Antibody swaps against a DUF3248 domain-containing protein

An aspartate at the very end of the target sequence marks this binding site, offering a negative charge and backbone hydrogen-bonding groups beside a largely hydrophobic strand. The target is a DUF3248 domain-containing protein, and the binder is an antibody Fv.

Target sequence: MDDTLRHQIDLAAFPADVQVTHVPGPGVVLRATREGRGLELQVTPDAQRIYGEGPALSAALAQLKQAAAQGLPEAHPDGSFERLVFIGD

Starting design: VH: QVQLVQSGAEVKKPGASVKVSCKGSGYTFDSRLLHWVRQAPGQRLEWIGEINEKRGVAKYNQKFKGRVTLTVDISASTAYMELSSLRSEDTAVYYCARRDPDDTFGSGLGIWGQGTLVTVSS VL: DVVMTQSPLSLPVTPGEPASISCRSSQSSLGRFYLNYLNWYLQKPGQSPQLLIYGLSNRASGVPDRFSGSGSGTDFTLKISRVEAEDVGVYYCMQSYQHPRTFGQGTKVEIK

All structures and outcomes here are computed predictions, with no experimental check. Binder residues carry H: for the heavy chain or L: for the light chain, and target residues have no prefix. Numbering is sequential along each chain. Each variant makes one swap in the template, meaning the best design so far.

At the start, Asp89 forms a salt bridge with H:Arg99, while H:His35 and L:Arg101 hydrogen-bond to its backbone. CDR-H2 lies against the helix bearing Arg49, Ile50 and Tyr51. CDR-H3 and CDR-L1 meet another helix around Gln63, and the light chain also reaches Leu84 and Ile87.

Q: Does H:Leu33Trp weaken predicted binding?

A: Yes, greatly. The CDR-H1 leucine rests against Tyr51 and Gly88, whereas the tryptophan variant has no reliably modelled binding position. The large indole ring may not fit between the helix and the target's tail. The starting design remains the template.

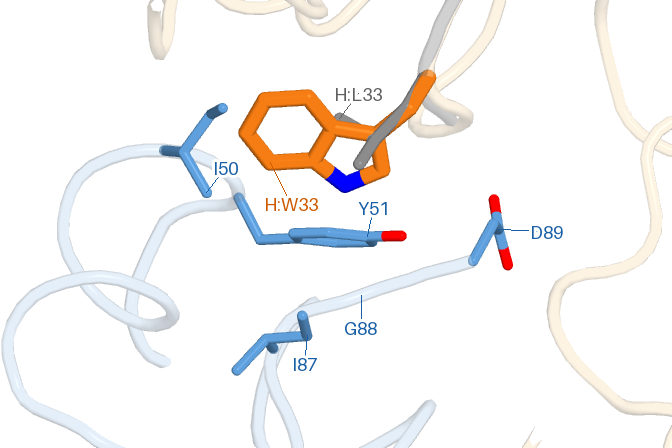
H:Leu33Trp is overlaid on the template's pose near Tyr51 and Gly88, with the old side chain gray, the new one orange and target residues blue. The close-ups each come from a single predicted structure, whose polar contacts are dashed; the text goes by what most predictions agree on, which may be fewer bonds.

Q: Would H:Arg32Asn likely compromise the binder's hold on the target?

A: Yes, the predicted hold is far weaker. This CDR-H1 arginine only grazes Tyr51 and Asp89, yet with asparagine the complex becomes uncertain. Such faint contacts do not explain the loss, although a positive charge near Asp89 might help at a distance. The arginine stays.

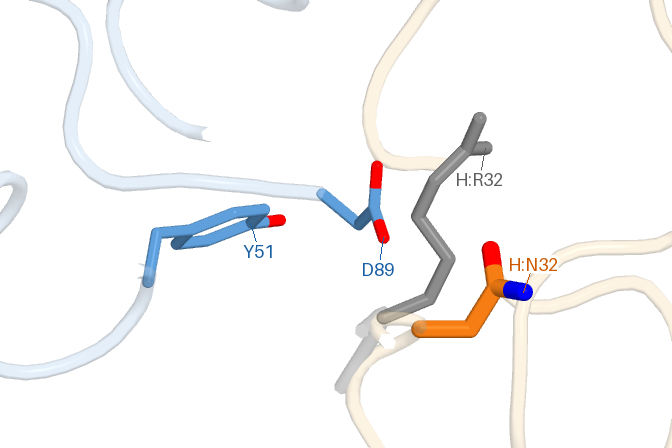
H:Arg32Asn is overlaid on the template's pose beside Tyr51 and Asp89.

Q: How is H:Arg55Tyr categorised: affinity-enhancing, affinity-reducing or affinity-neutral?

A: Strongly affinity-reducing, by prediction. From CDR-H2, the arginine hydrogen-bonds to the backbone of Arg49 and Ile50 and lies against Tyr51 and Gly52. Helix ends like this expose carbonyl oxygens that suit a positively charged donor. Tyrosine probably cannot serve them the same way, and the variant, lacking a dependable pose, is dropped.

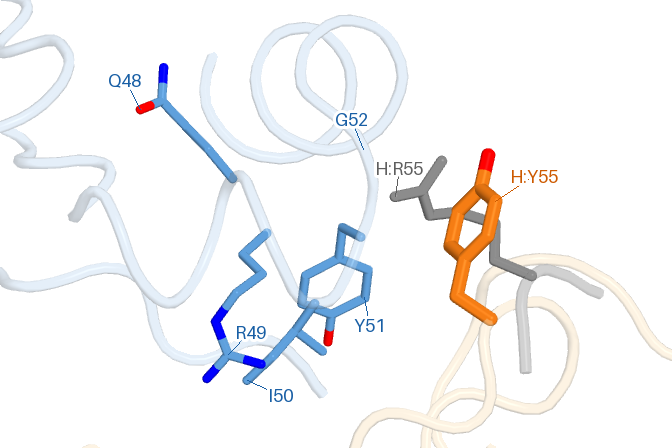
H:Arg55Tyr is shown with Arg49, Ile50, Tyr51 and Gly52.

Q: Is H:Leu33Asn expected to be affinity-enhancing or affinity-reducing?

A: It is expected to be neither. Asparagine keeps the Tyr51 contact and gives up Gly88, while L:Tyr37 gains packing against Val85 and Phe86. A polar residue of similar size is tolerated, which suggests that leucine's hydrophobicity is dispensable. With no clear gain, the template is unchanged.

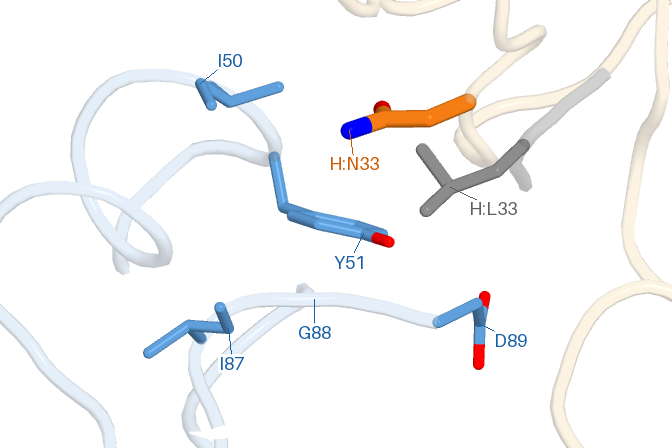
H:Leu33Asn appears among Ile50, Tyr51, Gly88 and Asp89.

Q: Does H:Arg55Asn weaken binding?

A: Yes, modelled binding falls sharply. The arginine's bonds to the Arg49 and Ile50 backbone give way to a complex too uncertain to interpret. Asparagine can donate hydrogen bonds but is short and neutral, so reach or charge probably matters too. The swap is discarded.

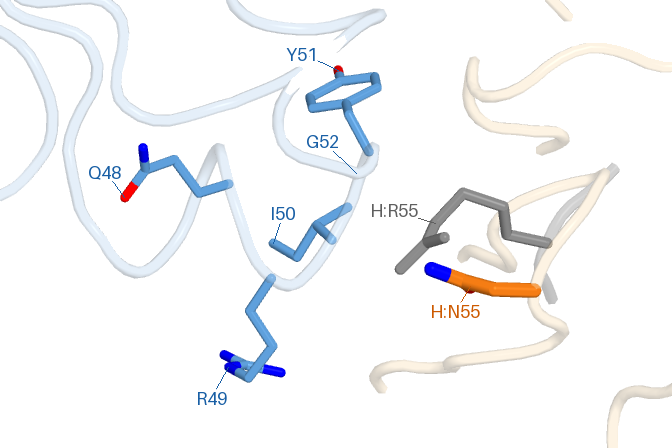
H:Arg55Asn is shown beside the stretch from Gln48 to Gly52.

Q: Would L:Arg101Gln likely loosen the binder's hold?

A: Yes, it is predicted to loosen it severely. This CDR-L3 arginine leans on Ile87 and hydrogen-bonds to the Asp89 backbone. With glutamine, no convincing arrangement emerges, plausibly because a shorter, uncharged side chain is a poorer partner for the acidic tail. The template keeps arginine.

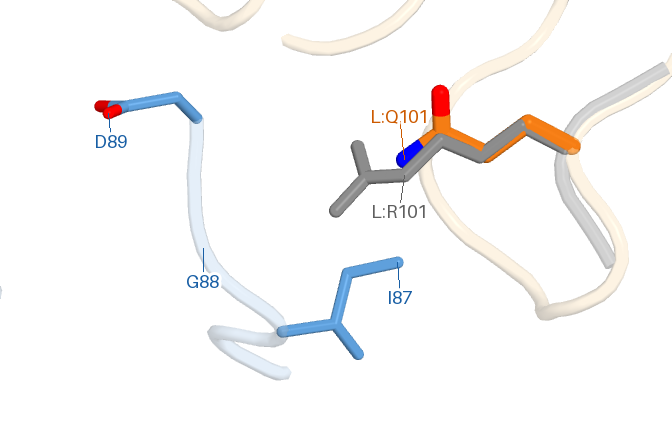
L:Arg101Gln is overlaid on the template's pose next to Ile87, Gly88 and Asp89.

Q: Which category fits H:Val57Pro: affinity-enhancing, affinity-reducing or affinity-neutral?

A: Affinity-reducing, in the prediction. The CDR-H2 valine touches Arg49 and Ile50. Proline retains only Ile50, and nearby H:Asn52 loses its own packing against that residue. Proline's constrained backbone may shift the loop's fit along the helix. Valine stays.

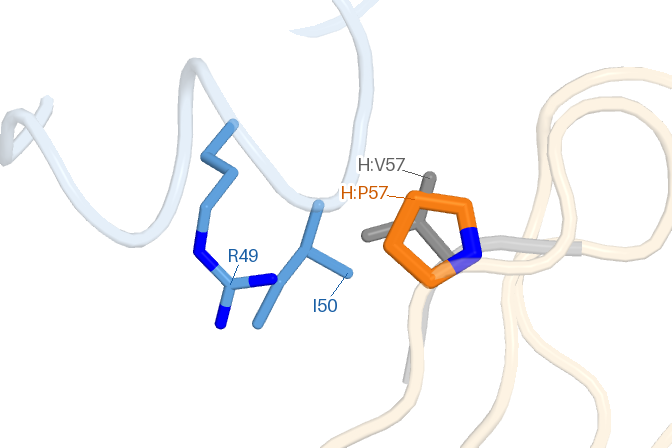
H:Val57Pro is shown with Arg49 and Ile50.

Q: Is L:Leu35Ile expected to raise or lower affinity?

A: Neither is expected. In CDR-L1, leucine contacts Ala67 and Leu84. Isoleucine keeps Leu84 and trades Ala67 for Leu41 and Gln63. This largely hydrophobic patch seems to accept either branching pattern, and the template stays as it is.

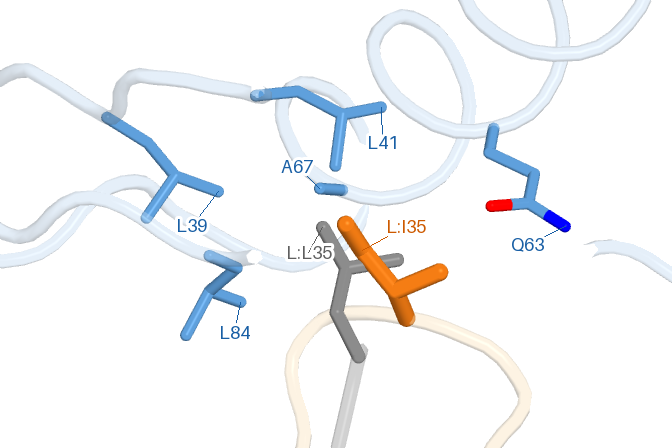
L:Leu35Ile appears with Leu41, Gln63, Ala67 and Leu84.

Q: Does L:Ser96Leu weaken computed binding?

A: Yes, by a wide margin. The CDR-L3 serine only brushes Ile87, but the leucine variant cannot be placed on the target with confidence. The serine's contact alone does not account for this; the extra bulk may crowd the tail or neighbouring binder loops. Serine is retained.

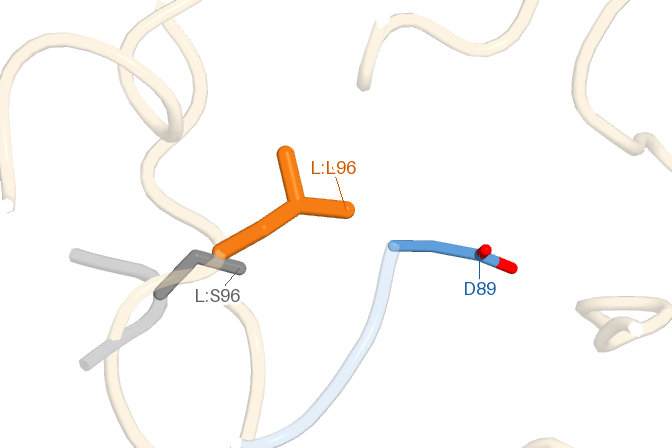
L:Ser96Leu is shown near Asp89.

Q: Would H:Thr104Val likely compromise the hold?

A: Unlikely; the predicted hold stays about the same. This CDR-H3 threonine has only a marginal contact with Gln66. Valine, with a methyl in place of the hydroxyl, has no consistent target contact, and H:Asn52 loses its packing against Ile50. The hydroxyl seems to contribute little in this template, which remains unchanged.

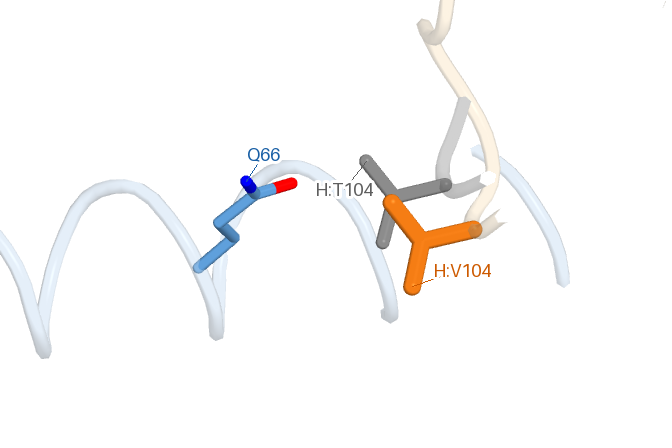
H:Thr104Val is shown beside Gln66.

Q: Does H:Val57Trp count as affinity-enhancing, affinity-reducing or affinity-neutral?

A: It is computed to be heavily affinity-reducing. Valine's fit against Arg49 and Ile50 gives way to an unresolved binding position. Tryptophan offers more hydrophobic surface, but is probably too large where the loop meets the helix. The swap is not kept.

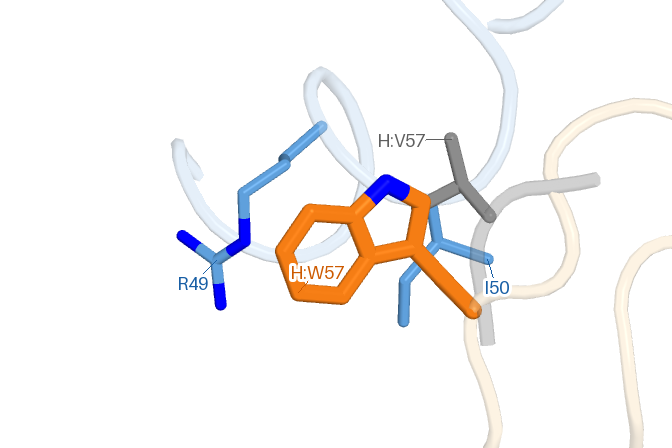
H:Val57Trp appears next to Arg49 and Ile50.

Q: Is L:Tyr97His expected to enhance or reduce affinity?

A: It is expected to do neither. The CDR-L3 tyrosine skims Ile87, and histidine skims both Val85 and Ile87. Elsewhere, the packing of H:Asn52 against Ile50 is lost. Neither ring appears to bear much of the interface, and the template keeps tyrosine.

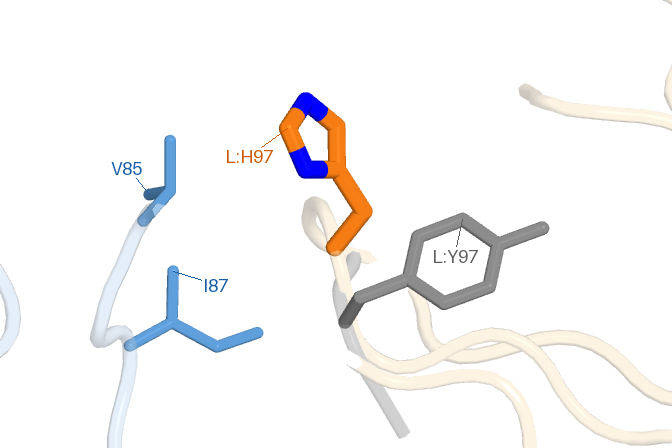
L:Tyr97His is shown with Val85 and Ile87.

Q: Does H:Leu33Ser weaken binding?

A: No, it is predicted to strengthen it. Serine gives up leucine's Gly88 contact, but still rests against Tyr51 and now hydrogen-bonds to it. H:Glu50 also gains a hydrogen bond to Tyr51, and L:Tyr37 picks up Val85, while H:Phe105 loses its packing against Gln63.

A small polar side chain may leave room for the tyrosine hydroxyl to find partners. That reading fits the other swaps here, since leucine-sized asparagine makes little difference and bulky tryptophan fares far worse. The H:Leu33Ser variant becomes the template.

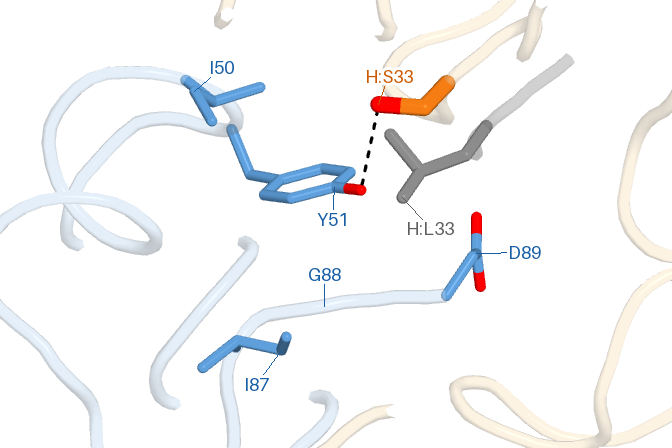
H:Leu33Ser appears among Ile50, Tyr51, Gly88 and Asp89.

Q: With H:Ser33 in place, would H:Arg55Tyr likely compromise the hold?

A: Yes, the modelled hold is much weaker. In this template, arginine still bonds to the Arg49 and Ile50 backbone and covers Tyr51 and Gly52. Tyrosine again yields no trustworthy complex, so the new bonds around Tyr51 apparently cannot stand in for the arginine. The swap is dropped.

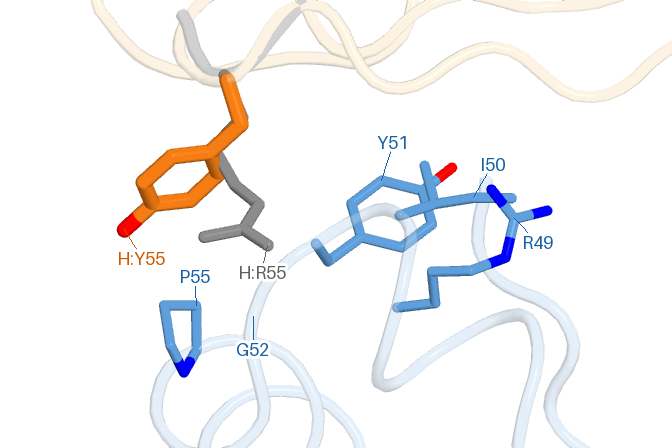
H:Arg55Tyr is overlaid on the template's pose near Arg49, Ile50, Tyr51, Gly52 and Pro55.

Q: How is H:Val57Lys categorised: affinity-enhancing, affinity-reducing or affinity-neutral?

A: Affinity-reducing, with a large predicted loss. Valine presents a compact nonpolar surface to Arg49 and Ile50, while lysine leaves the binder's placement in doubt. Its charge may repel Arg49, which already has H:Lys59 close by. Taken with proline and tryptophan, this suggests a need for a small, uncharged residue that preserves the loop's shape. Valine remains.

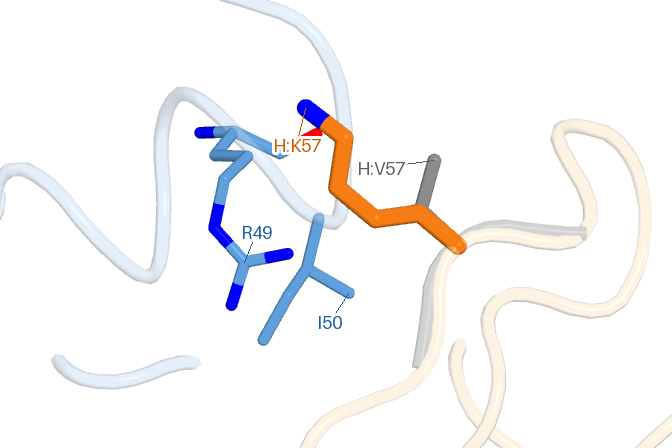
H:Val57Lys is overlaid on the template's pose beside Arg49 and Ile50.

Q: Is H:Phe105Pro expected to be affinity-enhancing or affinity-reducing?

A: It is expected to be enhancing. In the current template, this CDR-H3 phenylalanine hardly reaches Gln63, whereas proline sits against Ala59 and Ala62. Alanines leave a shallow helix face that may suit a compact ring, and proline may also steady the loop.

The hydrogen bond from H:His35 to the Asp89 backbone, seen at the start, is regained. Meanwhile Tyr51 loses its packing with H:Ser33 and its hydrogen bond with H:Glu50, so the benefit may involve a wider adjustment of the interface. H:Phe105Pro joins H:Leu33Ser in the template.

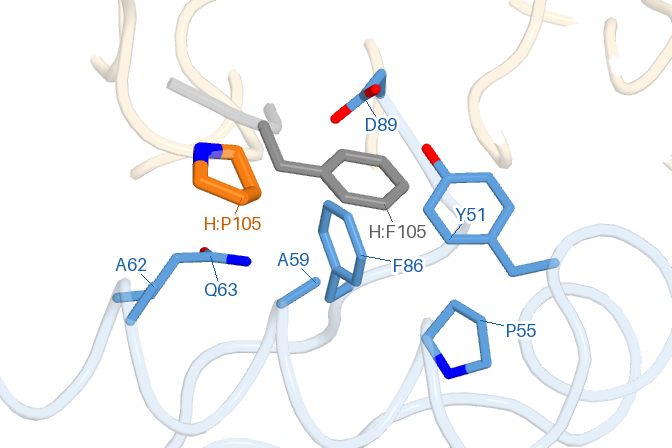
H:Phe105Pro is shown with Ala59, Ala62, Gln63 and Asp89.

Q: With H:Ser33 and H:Pro105 both present, does H:Arg55Tyr weaken binding?

A: Yes, predicted binding drops steeply. The template's arginine keeps its backbone bonds to Arg49 and Ile50 and its contact with Tyr51 and Gly52, and the tyrosine variant finds no credible pose. The same result in three backgrounds suggests that the helix end itself calls for arginine. The template is unchanged.

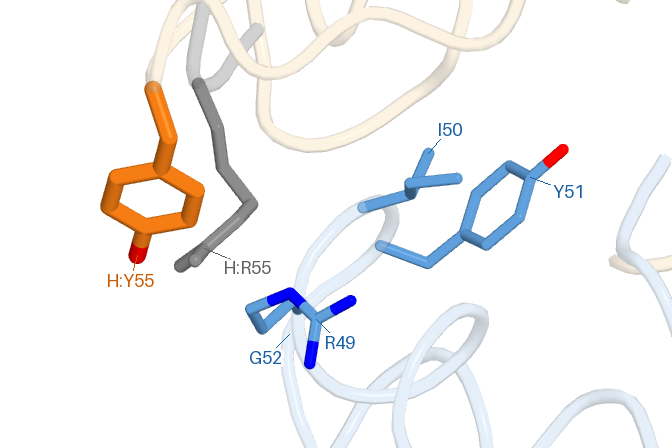
H:Arg55Tyr appears beside Arg49, Ile50, Tyr51 and Gly52.

The best design overall carries H:Leu33Ser and H:Phe105Pro. It is predicted to be far better than the starting design, though confidence in its modelled interface is only moderate.

Final design: VH: QVQLVQSGAEVKKPGASVKVSCKGSGYTFDSRSLHWVRQAPGQRLEWIGEINEKRGVAKYNQKFKGRVTLTVDISASTAYMELSSLRSEDTAVYYCARRDPDDTPGSGLGIWGQGTLVTVSS VL: DVVMTQSPLSLPVTPGEPASISCRSSQSSLGRFYLNYLNWYLQKPGQSPQLLIYGLSNRASGVPDRFSGSGSGTDFTLKISRVEAEDVGVYYCMQSYQHPRTFGQGTKVEIK

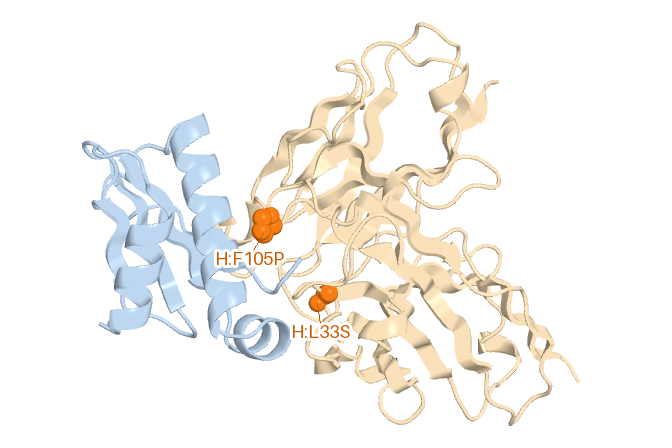
The whole final complex is shown with the target pale blue, the binder pale orange and the side chains from H:Leu33Ser and H:Phe105Pro as orange spheres.

For this target, the predictions favor long, positively charged hydrogen-bond donors at the helix end and the acidic tail. H:Arg55 serves the backbone of Arg49 and Ile50, and L:Arg101 serves that of Asp89. H:Arg32, which lies against Tyr51 in the final design, is also worth keeping, though the reason is less clear. The salt bridges from H:Arg99 to Asp89 and H:Lys59 to Asp46 belong to the modelled interface too, as do hydrogen bonds from H:His35, H:Asn52 and L:Tyr37, but no swap tests them.

Around these anchors, the predictions favor compact side chains: a small polar serine at H:33 near Tyr51, valine at H:57 against Arg49 and Ile50, proline at H:105 against Ala59 and Ala62, and serine at L:96. Conservative swaps at L:35, L:97 and H:104 make little computed difference. The changes to avoid are neutral replacements like those tried for the arginines, added bulk at H:33, H:57 or L:96, and proline or lysine at H:57.